# An antibody Fv against a Corynebacterium SseB domain protein, change by change

An arginine on a target loop was the most distinctive residue of this site, held by the starting antibody through both a salt bridge and a hydrogen bond. The target was an SseB protein N-terminal domain-containing protein from Corynebacterium, possibly a single domain of it. Every structure here, and every gain, loss or lack of effect, was computed rather than measured.

Target sequence: MGILDSLRNLLGADAVPRLVDYPEELAMTEVDALEVHTAHITPDTKEILVIITLDPRAFRLAKSTTEPLRMTCGKNRPVTWIPVRKEALPALDPTLGWIIPLSPATREELSALDDDTAEVELKSVNVGLVVTEVVI

Starting design: VH: EVQLVQSGAEVKKPGESLKISCKGSGYNFDLSFMGWVRQMPGKGLEWMGIISQDFEFLRYSPSFQGQVTISADKSISTAYLQWSSLKASDTAMYYCAREDTDTNPHYGFDYWGQGTLVTVSS VL: QSVLTQPPSVSGAPGQRVTISCTGSSSNIVGFNDVHWYQQLPGTAPKLLIYGDDDRPSGVPDRFSGSKSGTSASLAITGLQSEDEADYYCQSADISQRAYVFGGGTKLTVL

Co-folded model of the target and the binder:
């Protein structure tokens, strides 16, 4: 039972924490694998898990970025990793695609992962990562 | 099959409130966006905003921020567009259009409602 | 005025080729695979015609094609037919407005 669950219950379905600072600068990179799927965490909750399948280089960039970083792969929806000062929920934006907030806790959690991690469900944000080798 | 069915045409007076609806079927409403698009008589398409309840996302075009309210009720797979006080300049055709969030690649607005004509006149 | 500029009208004879331009700026069309095109036949709702700059949904004939270069996109229609007479809109995401934006629309007349 986390703080995010409590905020969701208090604020309702249409209350999404906003990114207070839409990024003034946005780094961009094309990666070799990037797919997003979503699932309800349980049937009884309205909590969404955002599952990102990405290549190892994309994973290392997400772990290390200190600035807003928009990742693209072909015609898939972009994923934008945004360092933030306070916890926020993943969101979907017309211009940034999937917004993955990197709070201090999330950056700390990511930095603790080995570069050869195959899959992980983050504890600090409702995000799962699946790191997949690209087949040429 | 994916279908978006909008509420019927409306004839209103300035100052009246209005809430129009768009019901989706044949897909997972919860994992999709519903967008609203205005088309004034003889004019082009204007994106008004977009909502998804399950992603807790709501975004308005700057031109429409504060002018309308977009909402949804996922228990009946329905999105809404509403005005608290209509103006004559709100006379237009209003379309709903969905955008699937769980597909790769991204298809844009792949299904559209039939439109709701709103006429606001004295 | 839309941030995406389209010619107000274009025309062509049956069997000919026409192109419809969509000119934007560094805040929109420069993104990856994010220009979509919609066809609106008279009296009907818009229909997705091209997605991701250059792909066609199932059921759209291959005489419709899209392309993008720099801050401009283009819709090409070959083998014009009378049923192609419609309005055509480009659409992109605009980072500076934090919004989706449509072009102003182009009326295609088949002579």
């Amino acid at each position: 039972m986390g703080i995010l669950d409590s905020l969701r219950n208090l604020l309702g379905a249409d209350a999404v924490p906003r990114l207070v600072d839409y990024p003034e600068e946005l780094a961009m990179t094309e990666v070799d694998a990037l797919e997003v799927h979503t699932a309800h965490i349980t049937p009884d909750t309205k909590e969404i898990l955002v599952i990102i399948t990405l290549d190892p280089r994309a994973f290392r960039l997400a772990k290390s970025t200190t600035e807003p970083l928009r990742m693209t792969c072909g015609k898939n929806r972009p994923v934008t990793w945004i360092p933030v000062r306070k916890e926020a929920l993943p969101a979907l934006d017309p211009t940034l695609g999937w917004i993955i907030p990197l709070s201090p806790a999330t950056r700390e959690e990511l930095s603790a992962l080995d570069d050869d991690t195959a899959e992980v469900e983050l504890k600090s944000v409702n995000v799962g990562l699946v790191v997949t080798e690209v087949v040429i | 099959e994916v279908q978006l069915v909008q509420s019927g045409a409306e004839v209103k007076k300035p100052g009246e409130s209005l809430k129009i609806s768009c019901k989706g079927s044949g897909y997972n409403f919860d994992l999709s966006f519903m967008g609203w698009v205005r088309q004034m008589p003889g004019k082009g398409l204007e994106w008004m905003g977009i909502i998804s309840q399950d992603f807790e996302f709501l975004r308005y075009s700057p031109s429409f921020q504060g002018q309308v309210t977009i909402s949804a009720d996922k228990s009946i797979s329905t999105a809404y567009l509403q005005w608290s006080s209509l103006k004559a300049s709100d006379t237009a055709m209003y379309y709903c259009a969905r955008e699937d969030t769980d597909t790769n690649p991204h298809y844009g607005f792949d299904y559209w409602g039939q439109g709701t004509l709103v006429t606001v006149s004295s | 005025q839309s941030v995406l500029t389209q010619p107000p009208s274009v025309s062509g004879a049956p069997g000919q080729r026409v192109t419809i331009s969509c000119t934007g700026s560094s805040s929109n069309i420069v993104g990856f695979n994010d220009v979509h095109w919609y066809q609106q036949l008279p009296g009907t709702a818009p229909k997705l015609l091209i997605y991701g700059d250059d792909d066609r949904p199932s059921g759209v004939p291959d005489r419709f094609s899209g392309s993008k270069s720099g801050t401009s996109a283009s819709l090409a229609i070959t083998g014009l037919q009378s049923e192609d007479e419609a309005d055509y809109y480009c659409q992109s995401a605009d980072i500076s407005q934090r919004a989706y934006v449509f072009g102003g629309g182009t009326k295609l007349t088949v002579l």

Numbering runs sequentially along each chain and follows no antibody scheme. Binder residues are marked VH or VL, and unmarked residues belong to the target.

At the start, that arginine, Arg77, paired with VH Glu99, while other CDR-H3 residues lay against Glu35, Val36, Lys75 and Asn76. Aromatic side chains from both chains covered Leu92 and Pro94, VH Arg59 paired with Asp93, and VL Asp54 and VL Asp55 met Lys75. Each mutant was built on, and compared with, the best design so far, called the working design.

## VH Thr103Pro

VH Thr103Pro improved predicted binding and entered the working design. Neither residue at this CDR-H3 position made a lasting target contact, but the pose moved. VH Phe33 and VH Ile50 took over from VH Trp47 against Pro94, and VH Glu56 lost its salt bridge to Arg8. Proline restricts the backbone, so it may have acted by shaping the loop.

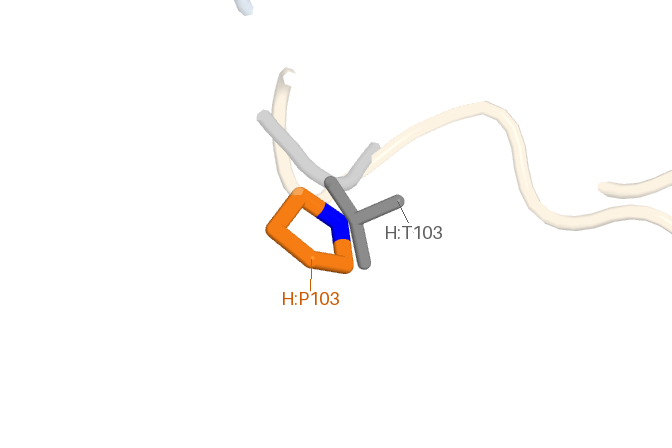
VH Thr103Pro is shown with the old side chain gray and the new one orange; target residues, blue in close-ups, are too distant to appear here. Each close-up shows one of several predicted models, with close polar atoms joined by dashes; the discussion ignores those that don't recur across predictions.

## VH Glu56Thr/Asn104Thr and VL Ala99Asn

The mutant carrying VH Glu56Thr/Asn104Thr and VL Ala99Asn badly underperformed in silico and could not be placed reliably on the target. Previously, VH Asn104 had rested against Glu35 and Asn76 and hydrogen-bonded to the Val36 backbone. VH Glu56 had lain against Leu10, and VL Ala99 had grazed Thr95. Losing the asparagine's bond is a plausible cause, though the changes were not separated.

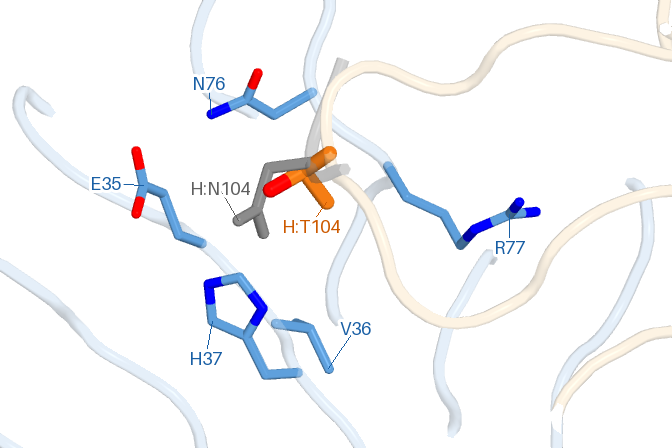
VH Asn104Thr is shown with target Glu35, Val36, His37, Asn76 and Arg77.

## VH Pro105Lys and VL Asp34Ser/Tyr100Phe

With VH Pro105Lys and VL Asp34Ser/Tyr100Phe, the modelled interface improved, and all three changes were kept. In CDR-H3, VH Pro105 had only brushed Lys75 and Asn76, whereas the lysine hydrogen-bonded to Asn76 and, through its backbone, to Arg77. VL Phe100 in CDR-L3 gave up the tyrosine's bond to the Pro94 backbone but still covered Pro94 and Thr95. VL position 34 stayed marginal to Lys75.

The pose also shifted, bringing VH Pro103 against Val36 and into a backbone hydrogen bond with Trp98. A better-seated CDR-H3 may explain the gain, which belongs to the three changes together.

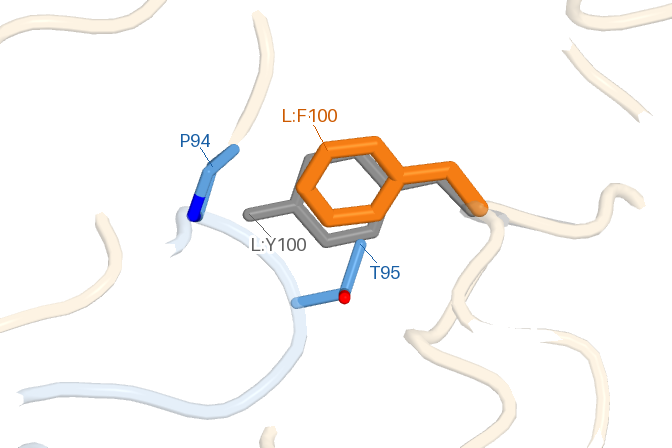
VL Tyr100Phe is shown beside target Pro94 and Thr95.

## VH Phe33His/Glu56Gly and VL Gly31Arg

Combining VH Phe33His/Glu56Gly with VL Gly31Arg was predicted to be harmful. In CDR-H1, histidine exchanged the packing of VH Phe33 on Leu92 and Pro94 for a hydrogen bond to the Leu92 backbone. In CDR-H2, glycine removed the salt bridges from VH Glu56 to Arg18 and Lys46. VL Arg31 gained a salt bridge with Glu30, but the new polar contacts apparently did not repay the losses.

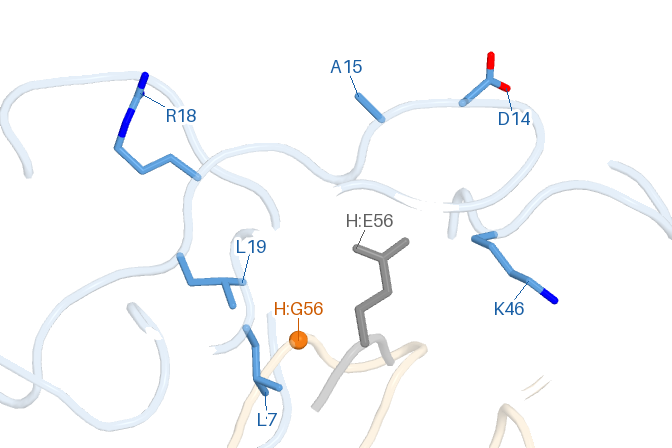
VH Glu56Gly is shown with target residues including Leu7, Arg18, Leu19 and Lys46.

## VH Leu31Ile

VH Leu31Ile left predicted binding essentially unchanged and was not adopted. This CDR-H1 leucine had no persistent contact in the working design, and isoleucine only skimmed His40. Swapping similar hydrophobic side chains at the rim probably altered too little to matter.

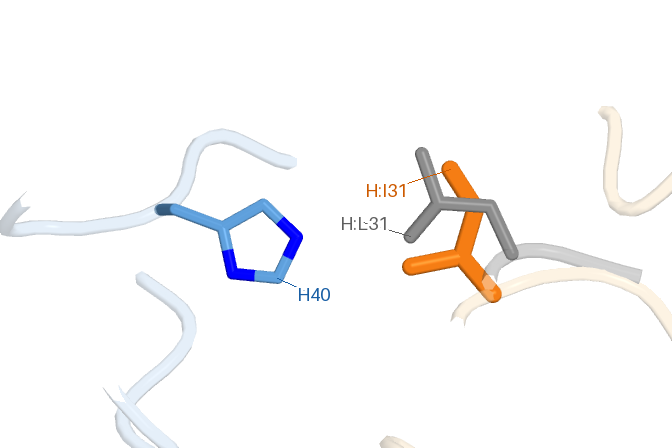
VH Leu31Ile is shown near target His40.

## VH Phe33Ile/Phe55Tyr and VL Arg98Trp

After VH Phe33Ile/Phe55Tyr and VL Arg98Trp, the modelled interface deteriorated sharply. Both phenylalanines had rested on Leu92. In the shifted pose, VH Ile33 scarcely reached Pro94 and VH Tyr55 had no stable partner. VL Arg98 in CDR-L3 had lain against Tyr22 and Leu96 and bonded to the Tyr22 backbone, whereas tryptophan settled on Leu19. Uncovering hydrophobic Leu92 may have contributed to the decline.

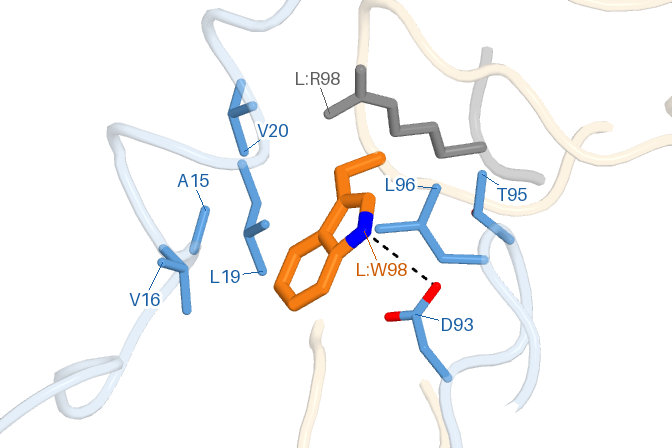
VL Arg98Trp is shown with target residues including Leu19, Asp93, Thr95 and Leu96.

## VH Asn104Leu

VH Asn104Leu alone reduced predicted binding. Leucine lay against Glu35 and Asn76, but the asparagine's hydrogen bond to the Val36 backbone disappeared, as did its main-chain bond with Arg77. The two side chains are similar in size, which suggests that the polar amide mattered. It can pair with the exposed edge of a strand, and a hydrocarbon cannot.

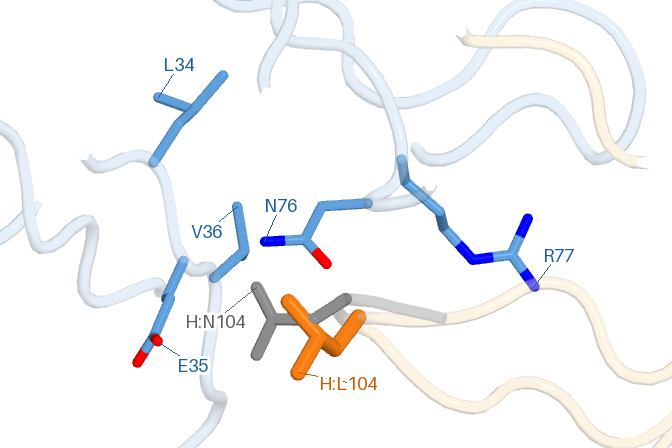
VH Asn104Leu is shown with target Leu34, Glu35, Val36, Asn76 and Arg77.

## VH Phe57Arg/Lys105Tyr and VL Arg98Asn

VH Phe57Arg/Lys105Tyr with VL Arg98Asn was predicted to be very harmful, and no dependable pose emerged. VH Phe57 had covered Asp93 and Pro94, VH Lys105 had bonded to Asn76 and Arg77, and VL Arg98 had held Tyr22. Separate parts of the interface were altered at once, so the damage cannot be assigned to any one.

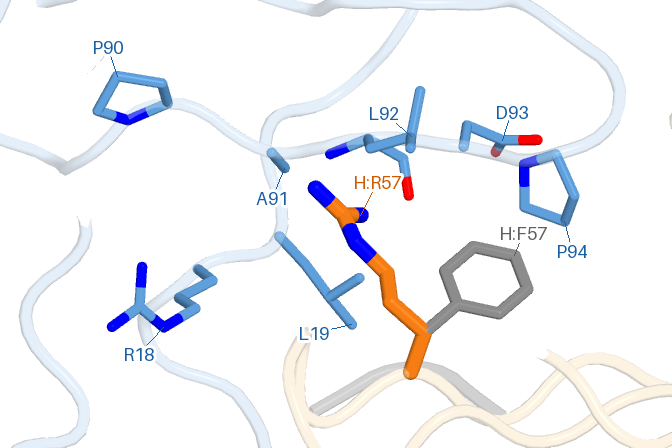
VH Phe57Arg, laid onto the earlier design's pose, is shown with target residues including Leu19, Leu92, Asp93 and Pro94.

## VH Arg59Leu and VL Phe32Met/Arg98Glu

With VH Arg59Leu and VL Phe32Met/Arg98Glu, predicted binding was greatly reduced. The pose moved, and none of the new residues kept a regular contact. Gone were the salt bridge from VH Arg59 to Asp93, the hold of VL Arg98 on Tyr22, and the fit of VL Phe32 in CDR-L1 among Met28, Arg70, Thr72 and Pro78. A flat ring may suit that patch better than flexible methionine, although the lost positive charges could matter as much.

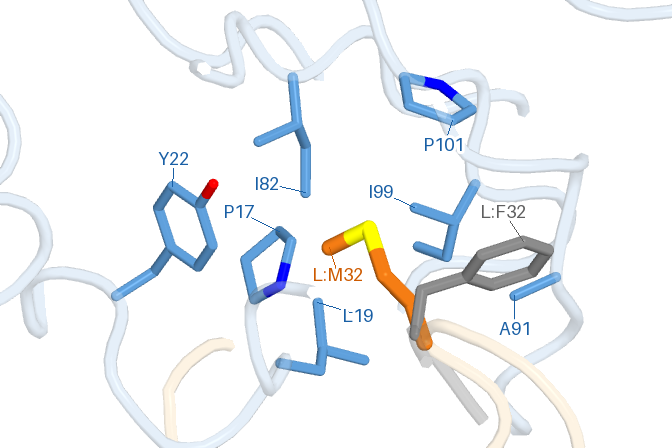
VL Phe32Met, with the old binder laid onto the new pose, is shown with target residues including Pro17, Leu19 and Tyr22.

## VH Phe33Met/Asn104Ile/His106Trp

The VH Phe33Met/Asn104Ile/His106Trp mutant underperformed the working design in silico. VH His106 had leaned only on Arg77, while tryptophan also spread over Pro78 and the stretch from Pro94 to Gly97. However, VH Met33 kept Pro94 without Leu92, and VH Ile104 kept the main-chain bond with Arg77 but lost the bond to Val36. Broader packing seemingly could not replace these specific contacts.

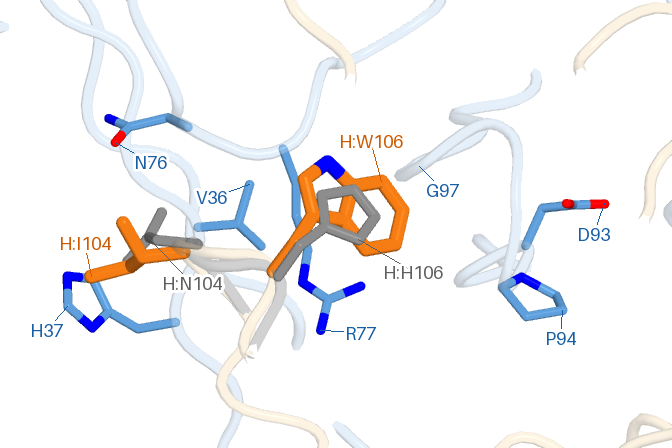
VH Asn104Ile/His106Trp is shown with target residues including Val36, Asn76, Arg77 and Pro94.

## VH Asp54Asn/His106Tyr and VL Ile95Asp

VH Asp54Asn/His106Tyr plus VL Ile95Asp was predicted to be harmless but brought no clear benefit, so the working design stood. VH Tyr106 added packing on Pro78 and a bond to the Thr95 backbone. VL Asp95 kept the isoleucine's contact with Leu96 and gained a salt bridge to Arg70, while VH Asn54 lost a faint contact with Ile48. The contacts do not explain the flat result, though the cost of stripping water from polar groups may have offset the new bonds.

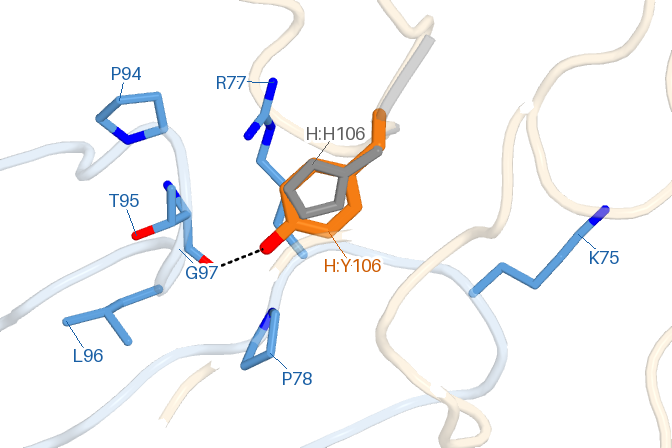
VH His106Tyr is shown with target residues including Arg77, Pro78 and Thr95.

## VH Asp54Thr/Pro103Tyr and VL Gly31Leu

Under VH Asp54Thr/Pro103Tyr and VL Gly31Leu, the modelled interface deteriorated severely. VH Tyr103 preserved the proline's contacts with Trp98 but traded Val36 for Leu92. Nearby, the bonds from VH Asp102 to Arg77 and from VH Lys105 to Asn76 vanished, suggesting a disturbed loop. VH position 54 and VL position 31 still only grazed Ile48 and Gly74, respectively, but that does not clear them of blame.

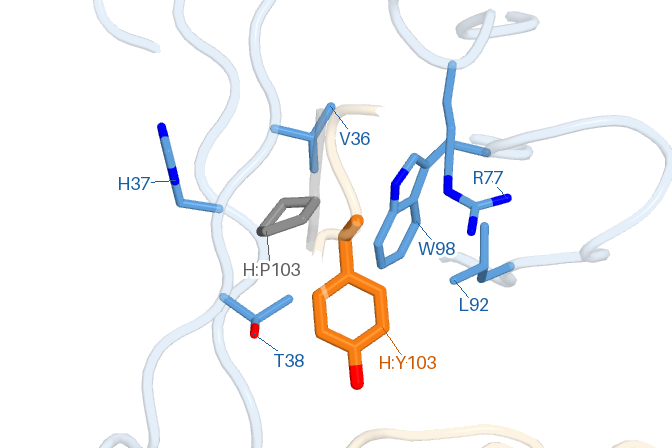
VH Pro103Tyr is shown with target residues including Val36, Arg77, Leu92 and Trp98.

## VH Arg59Lys/Asn104Arg and VL Phe100Met

VH Arg59Lys/Asn104Arg with VL Phe100Met underperformed by a wide margin in silico. VH Lys59 kept its positive charge yet lost Asp93, which paired with VL Arg98 instead. VH Arg104 formed a salt bridge with Glu35 but gave up the bonds to the Val36 and Arg77 backbones. VL Met100 still covered Pro94 and Thr95. Complementary charge appeared to be a poor substitute for the original bonding geometry.

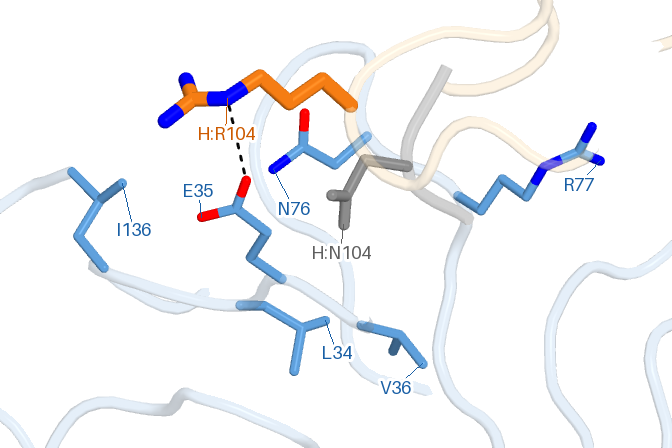
VH Asn104Arg is shown with target residues including Glu35, Val36, Asn76 and Arg77.

## VH Asp54Thr

On its own, VH Asp54Thr greatly reduced predicted binding. This CDR-H2 aspartate had only brushed Ile48, and threonine brushed His40 as well, so local contacts do not explain the loss. The pose shifted, parting VH Lys105 from Asn76 and VL Phe32 from Arg70 and Pro78.

Asparagine had been tolerated here in combination, so the loop may depend more on an aspartate-like shape than on charge. This change could also have accounted for the decline of the earlier mutant that contained it.

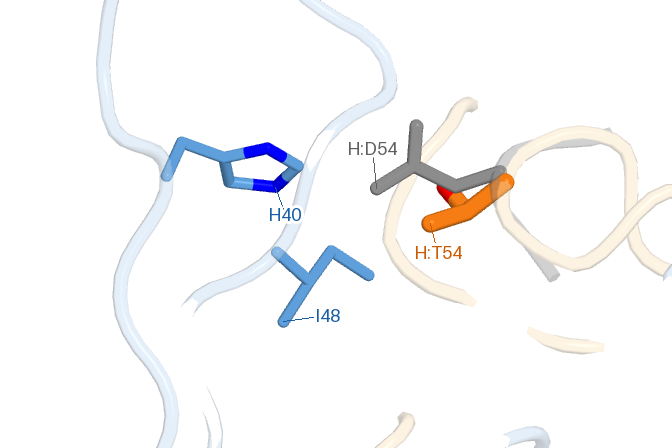
VH Asp54Thr is shown near target His40 and Ile48.

## VH Ile50Tyr/Phe57Thr/Asn104Pro

VH Ile50Tyr/Phe57Thr/Asn104Pro was predicted to be severely harmful and left the binder's placement uncertain. VH Ile50 and VH Phe57 had both pressed against Pro94, where a bulkier tyrosine and a smaller threonine may have spoiled the fit. Proline at VH position 104 also removed the side-chain amide and backbone NH from a residue that had bonded to Val36 and Arg77.

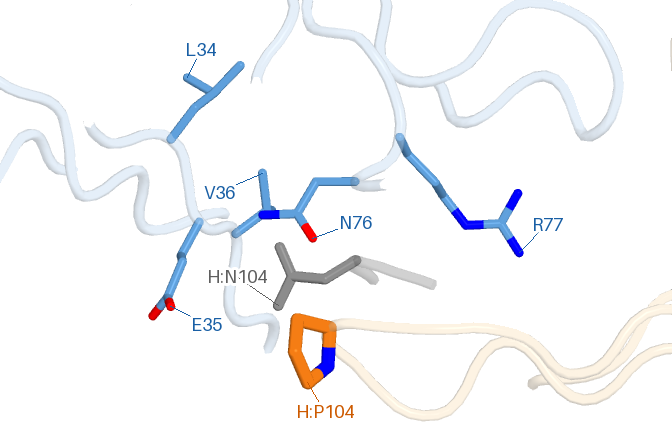
VH Asn104Pro, laid onto the earlier design's pose, is shown with target Leu34, Glu35, Val36, Asn76 and Arg77.

## VH Asn104Tyr

The single change VH Asn104Tyr cut predicted binding drastically, leaving no trustworthy pose. Asparagine had fitted between the Val36 strand and the Arg77 loop, bonding to both. Tyrosine, like leucine, lacks the amide, and its greater bulk may also have kept CDR-H3 from seating.

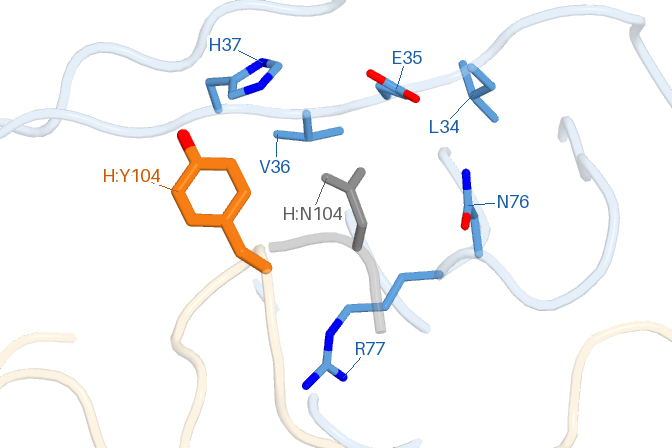
VH Asn104Tyr, laid onto the earlier design's pose, is shown with target residues including Glu35, Val36, Asn76 and Arg77.

## VH Thr101Ala/His106Asp and VL Gly31Ala

The mutant with VH Thr101Ala/His106Asp and VL Gly31Ala outperformed the working design in silico and replaced it. Both alanines kept their predecessors' glancing contacts, VH Ala101 with Arg77 and Leu92, and VL Ala31 with Gly74. VH Asp106 touched Arg77 less than histidine had. Elsewhere, VH Asp100 regained a backbone hydrogen bond to Arg77, and VL Arg98 left Leu96.

Extra negative charge near Arg77 may have helped, but VH Asp106 formed no salt bridge. The contacts explain little of the gain, and no single change can take the credit.

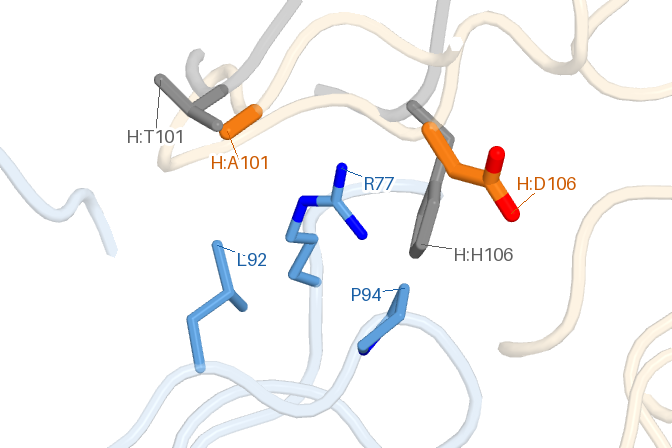
VH Thr101Ala/His106Asp is shown with target Arg77, Leu92 and Pro94.

## The final design

The best design overall carried VH Thr101Ala/Thr103Pro/Pro105Lys/His106Asp and VL Gly31Ala/Asp34Ser/Tyr100Phe. It far outperformed the starting design in silico, and its interface was predicted with confidence.

Final design: VH: EVQLVQSGAEVKKPGESLKISCKGSGYNFDLSFMGWVRQMPGKGLEWMGIISQDFEFLRYSPSFQGQVTISADKSISTAYLQWSSLKASDTAMYYCAREDADPNKDYGFDYWGQGTLVTVSS VL: QSVLTQPPSVSGAPGQRVTISCTGSSSNIVAFNSVHWYQQLPGTAPKLLIYGDDDRPSGVPDRFSGSKSGTSASLAITGLQSEDEADYYCQSADISQRAFVFGGGTKLTVL

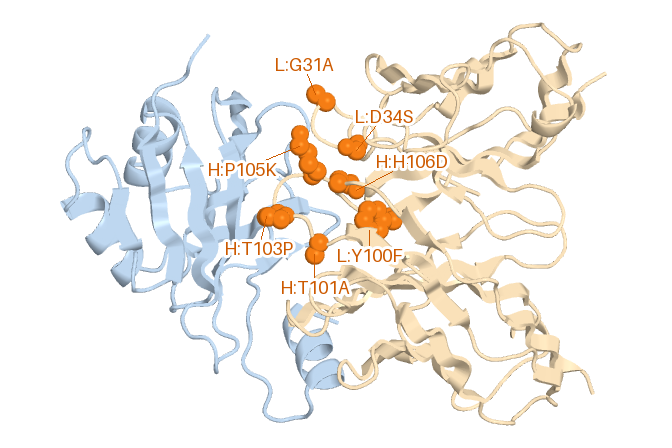
The whole final complex is shown with the target pale blue, the binder pale orange and the side chains that differ from the start as orange spheres.

## What this target wants from a binder

The predictions favored a CDR-H3 that held Arg77 through a salt bridge from VH Glu99 and through backbone hydrogen bonds. Single changes supported proline at VH 103, probably for loop shape, and asparagine at VH 104, whose amide reached the Val36 backbone. Lysine at VH 105 arrived in a group, but its bond to Asn76 was missing from many poorer mutants.

Around that loop, the favored designs covered the stretch from Leu92 to Thr95 with hydrophobic side chains: VH Phe33, VH Ile50, VH Phe57 and VL Phe100. VL Phe32 lay against Met28 and Pro78, and VL Arg98 held Tyr22. Charges were matched by VH Arg59 at Asp93, VH Glu56 at Arg18, and VL Asp54 and VL Asp55 at Lys75. These preferences rest on modelled contacts and combined changes, so they are less certain.

The predictions argued against replacing VH Asn104, placing threonine at VH 54, or removing several aromatic and charged anchors together. They did not reliably reward extra contacts, and the successful changes left the hydrophobic cover in place while refining CDR-H3 around Arg77.